Student: The target is a cell wall hydrolase SleB domain-containing protein from a Verrucomicrobiales bacterium: MEIISTKTIIAGVLKTYLAFVGVDYIDATELECLATNVYFEARDQDVLGQRAVAHVTLNRVKSPNFPNTICDVVKQGLTYKNRPDLPKKDRCQFSWYCDGKSDNIRLQRQNGQIVDIVYDAYWTATVEALEVIAARSKDPTNGATYYFAHNLVQPKWAKSFKVVATIEDHTFMRPE

The starting nanobody, numbered sequentially, is: EVQLVESGGGLVQAGGSLRLSCVASGITDGLISMAWYRQPPGNERDWVATIFKKFIFYADSVKGRFTVSRDNAKNTLYLQMNSLEPEDTATYYCWDDFRQIWGQGTLVTVSS

Structure prediction before any mutation:
Amino acid sequence: MEIISTKTIIAGVLKTYLAFVGVDYIDATELECLATNVYFEARDQDVLGQRAVAHVTLNRVKSPNFPNTICDVVKQGLTYKNRPDLPKKDRCQFSWYCDGKSDNIRLQRQNGQIVDIVYDAYWTATVEALEVIAARSKDPTNGATYYFAHNLVQPKWAKSFKVVATIEDHTFMRPE
Amino acid sequence: EVQLVESGGGLVQAGGSLRLSCVASGITDGLISMAWYRQPPGNERDWVATIFKKFIFYADSVKGRFTVSRDNAKNTLYLQMNSLEPEDTATYYCWDDFRQIWGQGTLVTVSS
Repeated sequence: MEIISTKTIIAGVLKTYLAFVGVDYIDATELECLATNVYFEARDQDVLGQRAVAHVTLNRVKSPNFPNTICDVVKQGLTYKNRPDLPKKDRCQFSWYCDGKSDNIRLQRQNGQIVDIVYDAYWTATVEALEVIAARSKDPTNGATYYFAHNLVQPKWAKSFKVVATIEDHTFMRPE
Repeated sequence: EVQLVESGGGLVQAGGSLRLSCVASGITDGLISMAWYRQPPGNERDWVATIFKKFIFYADSVKGRFTVSRDNAKNTLYLQMNSLEPEDTATYYCWDDFRQIWGQGTLVTVSS
């Protein structure tokens, strides 16, 4: 069994990205946090859905109502009072971070071949993360800072937030 | 109301330098994610450079010649343009990616 790290995939994406975009500074930890969030939240979505999750994440970073780093936004949630560095299970803004399951992305060989679907999904998520960070991507969510899987939750019209987009299985919202 | 106002454009000979400024008014939180775009005469608006926290990106055509920076105390975004070429002739626009607003633009003309 062979495990390929997210750092390896990110390095590959950056080498290819440099063919058309000069990169002077990269915060690799922040990029990994965004790419990983896009992967888990939108890996079964097309490019537009992945782009939307990346934009919502950055819209939060840019908002005074949320933490001001990508990694802190992605890991935001309830914590224990005596250990603010530990998330409470299932109390995070992004469920994959606190679901009690491994957050490692594993590529396994099957019959001597790597399962390319997981690799391609993380690669695509990393590309979308880079494009959004570089401000080269239009925000399809019109500034949303919240979203939900509308097949699972139906928000009431009386909420103070405005619905601003519906993309695939998700409804996107922002405060008024 | 938040507004972006670019300045520092003008006529310059090839090989010369210019420093563009973009002052954001109506902002109390500083600049978070900002970009420069340019529109050459008769062409589409093209991405030039982006600064977001510790991330800095450049279009390949300007890498090594242009430097984007910001001064959050003054809510000002800068573009230092060195070794200018006639192909750099364009109207340069400031873009606030968070607020999704453009500045008015400042014209840069590079003569041969």

Tutor: The structures are models, so every effect on binding is a prediction rather than a measurement.

Student: Does K54S/Y58K/F98D push predicted affinity up or down? In the binder's CDR2, Lys54 grazes target residues Tyr25 to Asp27, while Tyr58 rests on the target's Asp24 and pairs backbones with Gly22. In CDR3, Phe98 lies against the target's Lys62 and Ser63.

Tutor: Up, by a lot, and this becomes the baseline. Ser54 settles against the target's Tyr25. Lys58 keeps the backbone bond and forms a salt bridge with Asp24, while Asp98 forms one with Lys62. Matching charges plausibly helps, though the three changes share the credit.

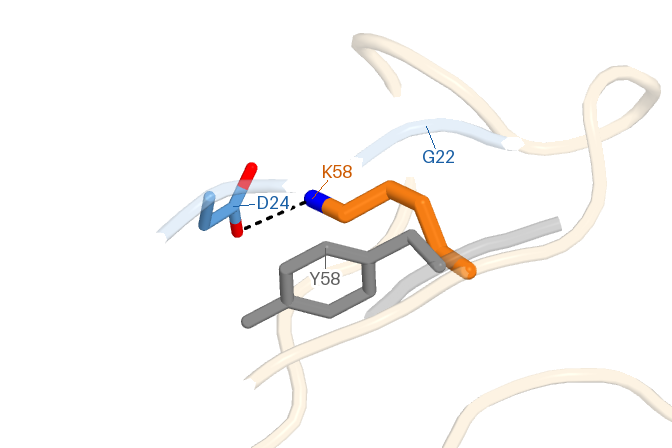
Y58K beside the target's Gly22 and Asp24, with the old side chain gray, the new one orange and target residues blue. Only one of the repeated predictions is pictured each time, with dashes for its possible hydrogen bonds; some don't hold up in repeat predictions, and the text doesn't count them.

Student: Would I32Y/F55M bind any differently from the baseline? Ile32 in CDR1 touches the target's Lys62, and Phe55 in CDR2 covers its Ile26, Asp27, Glu30, Leu31 and Ile133.

Tutor: Yes, more weakly in the model, so the baseline stays. Tyr32 adds contact with the target's Val61, but Met55 misses Leu31 and Ile133. A flexible chain may fill that hydrophobic patch less well than a ring.

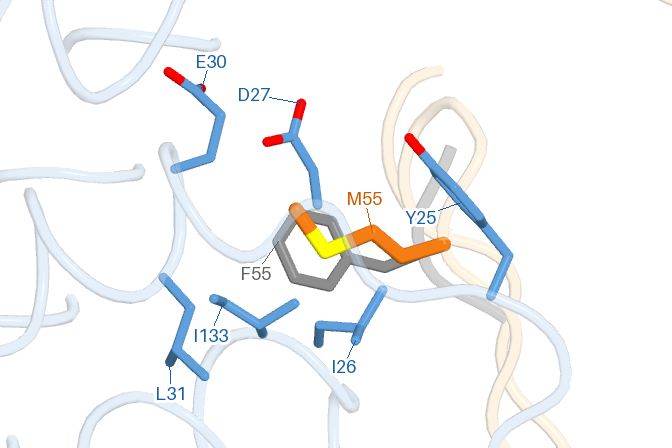
F55M among the target's Ile26, Glu30, Leu31 and Ile133.

Student: How does S33H/T50S compare? Ser33 in CDR1 only brushes the target's Lys62 and Ala135. Thr50 in CDR2 touches Ala134 and Ala135, hydrogen-bonding to the Ala134 backbone.

Tutor: It is predicted to bind better and becomes the baseline. His33 hydrogen-bonds to the target's Lys62 and the backbones of Val132 and Ile133, while Ser50 keeps the Ala134 bond. Histidine's longer polar reach probably outweighs the loss of Asp98's salt bridge, though neither change appears alone.

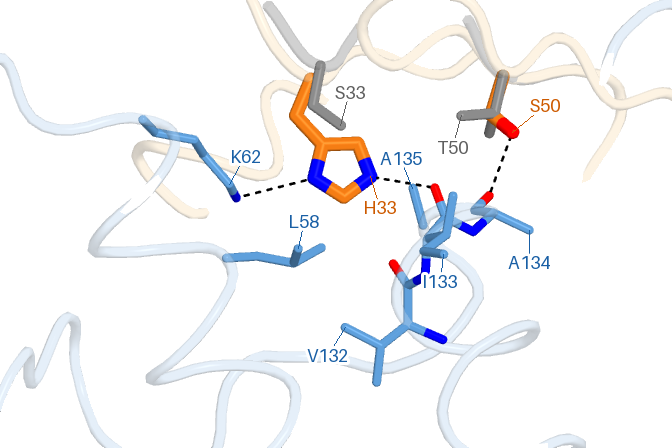
S33H/T50S near the target's Lys62, Val132, Ile133 and Ala134.

Student: Does S50Y/I56F/D98E improve recognition? Ser50 bonds to the target's Ala134 and Asp98 touches its Lys62. Ile56 in CDR2 rests on the target's Asp24 and pairs backbones with Asp24 and Tyr25.

Tutor: No, predicted recognition worsens sharply, and no reliable binding arrangement emerges. A tyrosine may not fit where serine sits so close to the target's backbone, but the other changes could contribute.

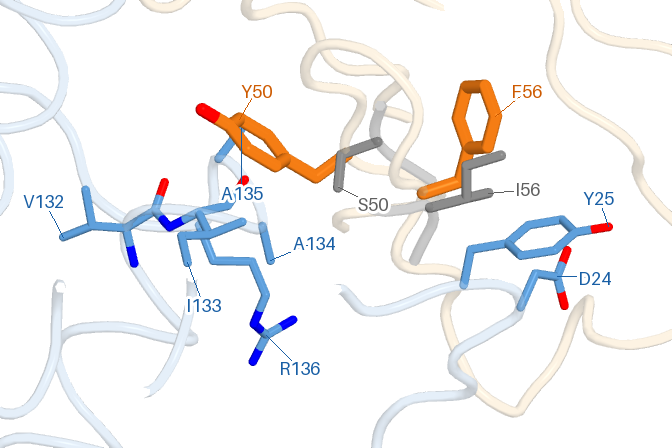
S50Y/I56F laid onto the baseline pose, near the target's Asp24, Tyr25 and Ala134.

Student: Is F57Y/D98R a gain, a loss or neutral? Asp98 touches the target's Lys62, and Phe57 in CDR2 nestles among its Tyr17, Val21, Val23, Ile26, Leu130, Ile133 and Ala134.

Tutor: A large predicted loss. Tyr57 keeps most of those neighbours but loses Ile26, and Arg98 bonds to the Lys62 backbone. Burying a hydroxyl in a hydrophobic pocket may be costly, as may putting a positive charge beside lysine.

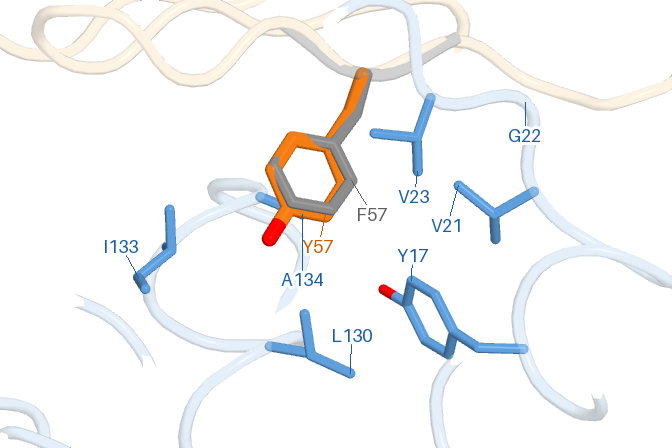
F57Y among the target's Tyr17, Val21, Val23, Leu130 and Ile133.

Student: What's the verdict on F57D/D98E, replacing the same pocket-filling ring and the same neighbour of the target's Lys62?

Tutor: Unfavourable, with much weaker modelled binding. Glu98 still touches Lys62, but Asp57 leaves the pocket's residues and contacts only the target's Phe20. The binder's Ile56 also loses its backbone bond to Asp24. A small charged group seems poorly suited to these hydrophobic surroundings.

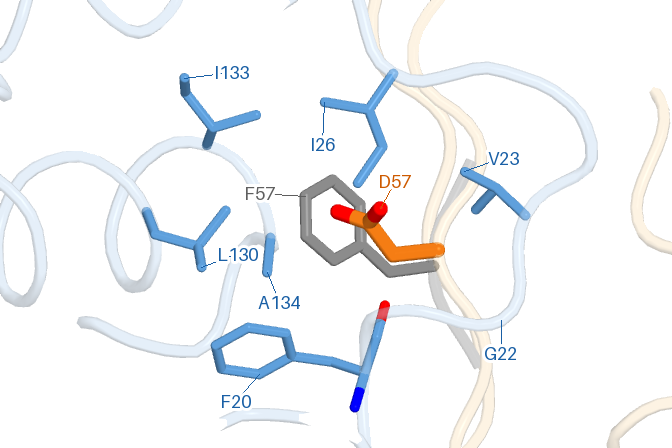
F57D with the target's Phe20, Val23, Ile26, Leu130 and Ile133.

Student: Does I56T/F57Y/D97E move affinity up or down? Ile56 pairs with the target's Asp24 and Tyr25, Phe57 fills the pocket, and Asp97 in CDR3 touches its Ala135 and forms a salt bridge with Lys62.

Tutor: Far down, by prediction, and the binder's placement is uncertain. F57Y recurs, which fits a pocket that dislikes polar groups, but lengthening the acid at 97 or altering 56 could also matter.

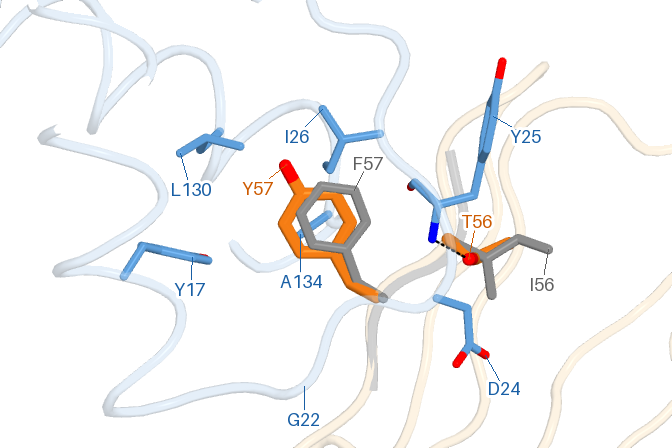
F57Y/I56T near the target's Tyr17, Asp24, Tyr25 and Leu130.

Student: Would H33D/F55Y/K58Y bind any differently? His33 bonds to the target's Lys62, Val132 and Ile133, Phe55 covers the Leu31 patch, and Lys58 pairs its charge with Asp24.

Tutor: Yes, far more weakly in the prediction, with no dependable pose. Aspartate cannot donate hydrogen bonds as histidine does, and Tyr58 gives up the charge pair. Either might hurt, as might the added hydroxyl at 55.

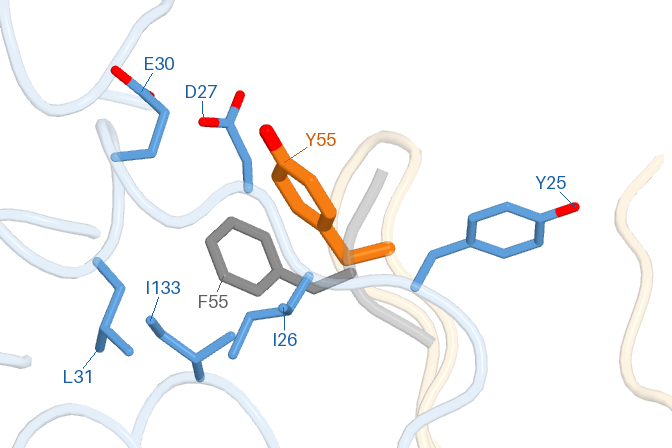
F55Y laid onto the baseline pose, beside the target's Ile26, Glu30, Leu31 and Ile133.

Student: How does F52L/Q100Y compare? Phe52 in CDR2 presses on the target's Leu58, Lys62 and Ile133. Gln100 in CDR3 hydrogen-bonds to the backbone of its Asp139.

Tutor: It is expected to bind much worse. Leu52 keeps the target's Leu58 and Ile133 but loses Lys62, while Tyr100 bonds to Asn59 and Asp139. The ring at 52 may matter more than those new bonds, though the contacts hardly explain so large a drop.

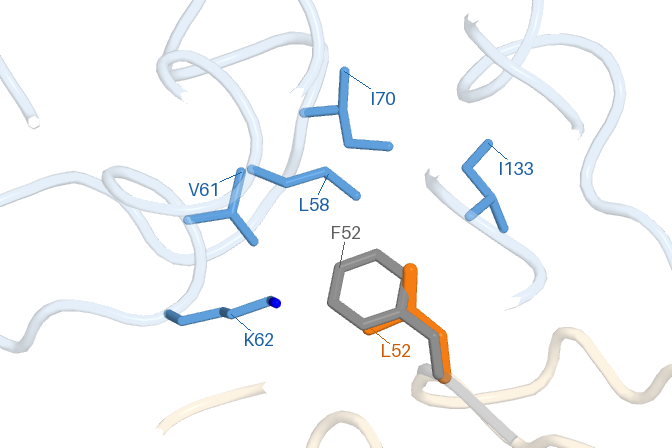
F52L beside the target's Leu58, Val61, Lys62 and Ile133.

Student: Does S50F/K53L improve recognition? Ser50 bonds to the target's Ala134 backbone, and Lys53 in CDR2 to its Asn68 backbone.

Tutor: No, computed recognition is far worse, and the model cannot place the binder reliably. Neither new side chain can hydrogen-bond, and phenylalanine may also crowd the target's Ala134.

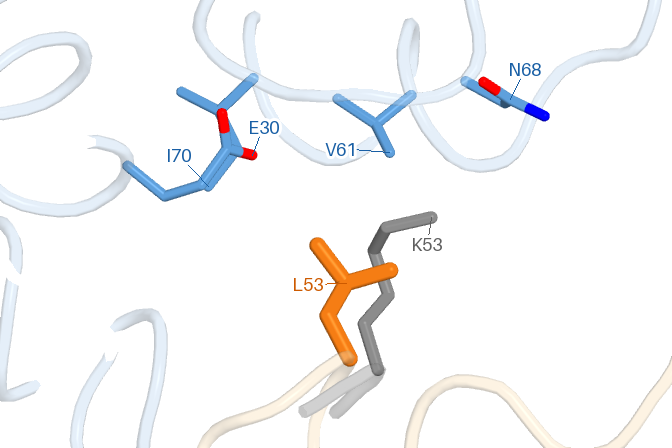
K53L near the target's Glu30, Val61, Asn68 and Ile70.

Student: How would you label S50Y/I56W? Ser50 sits against the target's Ala134, and Ile56 runs alongside its Asp24 and Tyr25.

Tutor: A large predicted loss, with no trustworthy pose. It resembles S50Y/I56F/D98E while keeping Asp98, so bulk at 50, 56 or both seems sufficient to upset the fit.

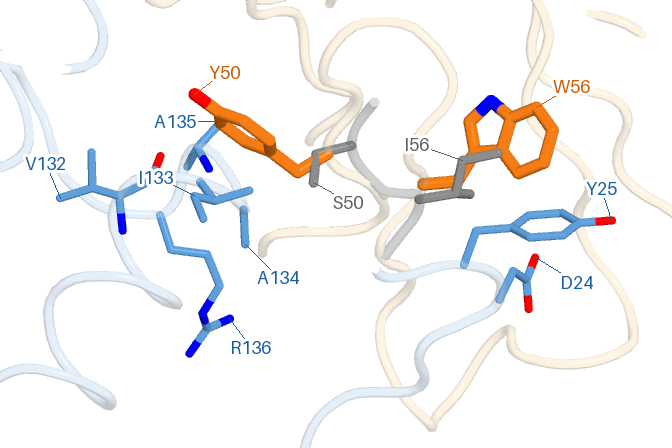
S50Y/I56W laid onto the baseline pose, near the target's Asp24, Tyr25 and Ala134.

Student: What's the verdict on F52G/F55M/D98S? Phe52 and Phe55 both touch the target's Ile133, along with Leu58 and Leu31 respectively, and Asp98 touches its Lys62.

Tutor: Strongly unfavourable for predicted binding. Gly52 makes no lasting contact, Met55 reaches the target's Ile26, Ile133 and Ala134, and Ser98 stays by Lys62. The binder's Ser54 gains a backbone bond to Asp27, but Phe57 loses Ile133. Removing both rings probably hollows out the hydrophobic core.

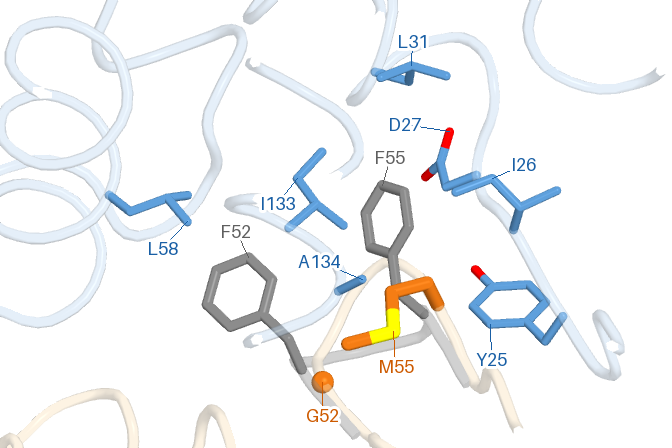
F55M/F52G near the target's Ile26, Leu31, Leu58 and Ile133.

Student: Does F52S/F55L/I56V send affinity up or down? It replaces both rings flanking the target's Ile133, plus the isoleucine resting on its Asp24.

Tutor: Steeply down in the prediction, without a settled pose. All three side chains shrink, so lost hydrophobic packing is a reasonable guess.

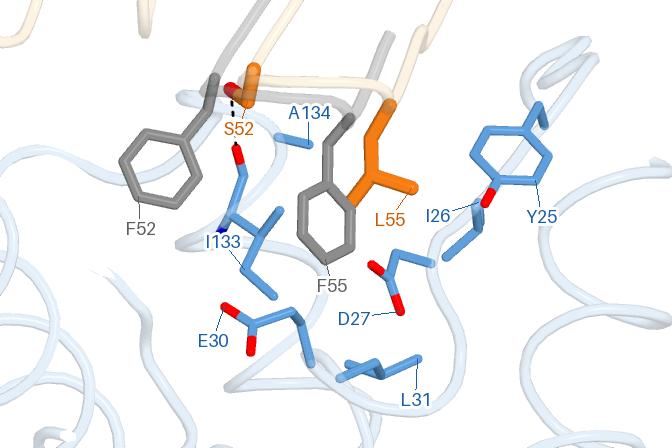
F55L/F52S near the target's Ile26, Glu30, Leu31 and Ile133.

Student: Would F52V/F55I/D98E bind any differently? Again the old rings cover the target's Leu58, Leu31 and Ile133, and Asp98 touches its Lys62.

Tutor: Yes, much more weakly as modelled, and the binder shifts. Val52 touches the target's Leu58 and Lys62, Ile55 meets Glu30 and Ile70, and neither reaches Ile133. Glu98 forms a salt bridge with Lys62, but the bonds from Lys53 to Asn68 and Ile56 to Asp24 disappear. Being hydrophobic is apparently not enough without the right size and shape.

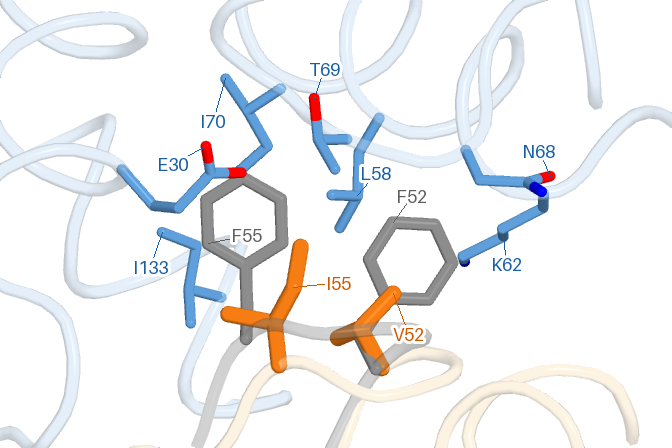
F55I/F52V with the baseline binder laid onto the new pose, near the target's Glu30, Leu58, Lys62 and Ile70.

Student: How does S50M/S54Y/Q100F compare? Ser50 bonds to the target's Ala134, Ser54 now only skims its Tyr25 and Asp27, and Gln100 bonds to its Asp139.

Tutor: It is predicted to bind far worse, and its position is unresolved. Enlarging residue 50 is again a suspect, though the two new rings cannot be cleared.

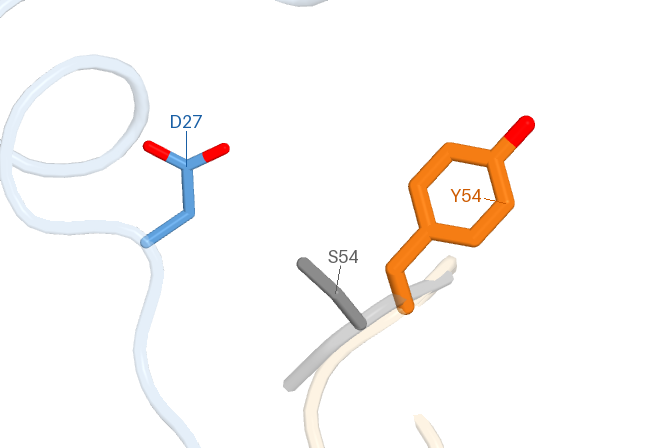
S54Y laid onto the baseline pose, beside the target's Asp27.

Student: Does F52L/D98P improve recognition? Phe52 contacts the target's Leu58, Lys62 and Ile133, and Asp98 also touches Lys62.

Tutor: No, predicted recognition falls a long way. Pro98 still touches Lys62, but Leu52 again loses it, and the binder's Lys58 and Asp97 lose some packing. Both F52L variants fare badly, which points toward the missing ring, although proline may also strain CDR3.

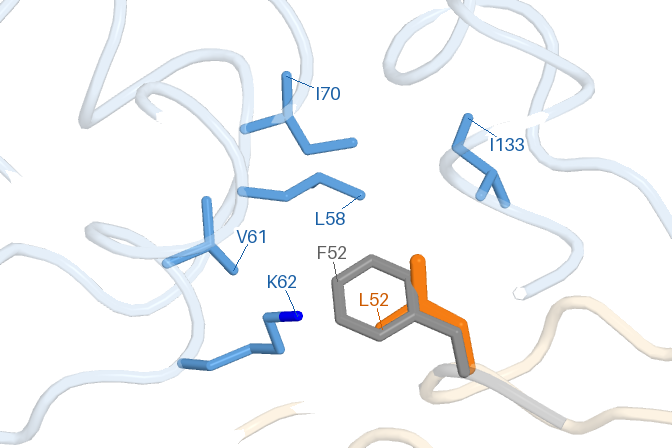
F52L near the target's Leu58, Lys62, Ile70 and Ile133.

Student: Is S50R/I56V a gain, a loss or neutral? Ser50 bonds to the target's Ala134, and Ile56 lies on its Asp24.

Tutor: A large computed loss, with no credible pose. Valine is a modest trim, so the long, charged arginine is the likelier cause. Every variant that enlarges Ser50 loses its pose, though each carries other changes.

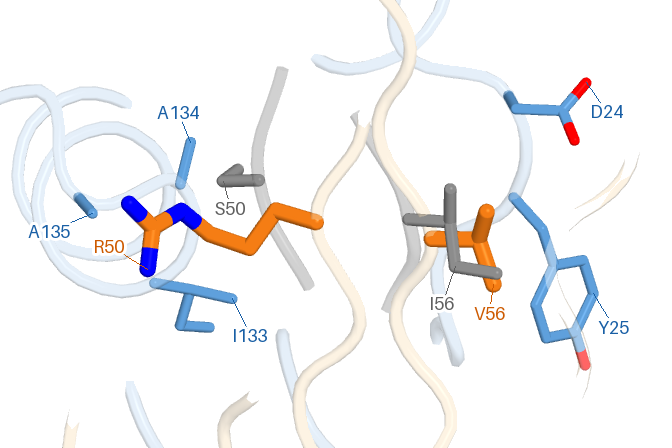
I56V/S50R near the target's Asp24, Tyr25 and Ala134.

Student: Which design is best overall?

Tutor: The one carrying S33H/T50S/K54S/Y58K/F98D. It has a confidently modelled interface and is predicted to bind far better than the starting nanobody: EVQLVESGGGLVQAGGSLRLSCVASGITDGLIHMAWYRQPPGNERDWVASIFKSFIFKADSVKGRFTVSRDNAKNTLYLQMNSLEPEDTATYYCWDDDRQIWGQGTLVTVSS

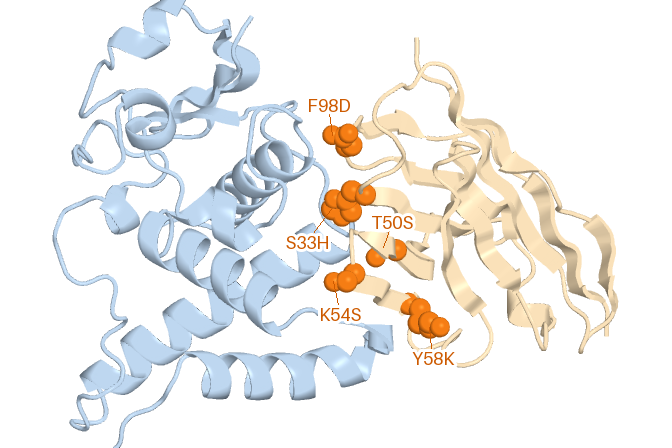
The final complex, with the target pale blue, the binder pale orange and side chains that differ from the start as orange spheres.

Student: So what does this target want from a binder?

Tutor: The predictions favor phenylalanines at binder positions 52, 55 and 57, surrounding the target's Ile133, with Phe57 in the hydrophobic pocket. Beside them, Ile56 and Lys58 pair backbones with the target's strand from Gly22 to Tyr25, and Lys58 complements Asp24.

Around the target's Lys62, they favor hydrogen-bonding His33 and acidic Asp97 and Asp98. Position 50 seems to need a small hydroxyl-bearing residue against Ala134. The binder's Tyr37, Trp47, Lys53 and Gln100 add bonds to the target's backbone.

They disfavor bulk at 50, smaller replacements for the rings, and polar groups at 57. Since the changes always come in groups, each single-position preference remains an inference.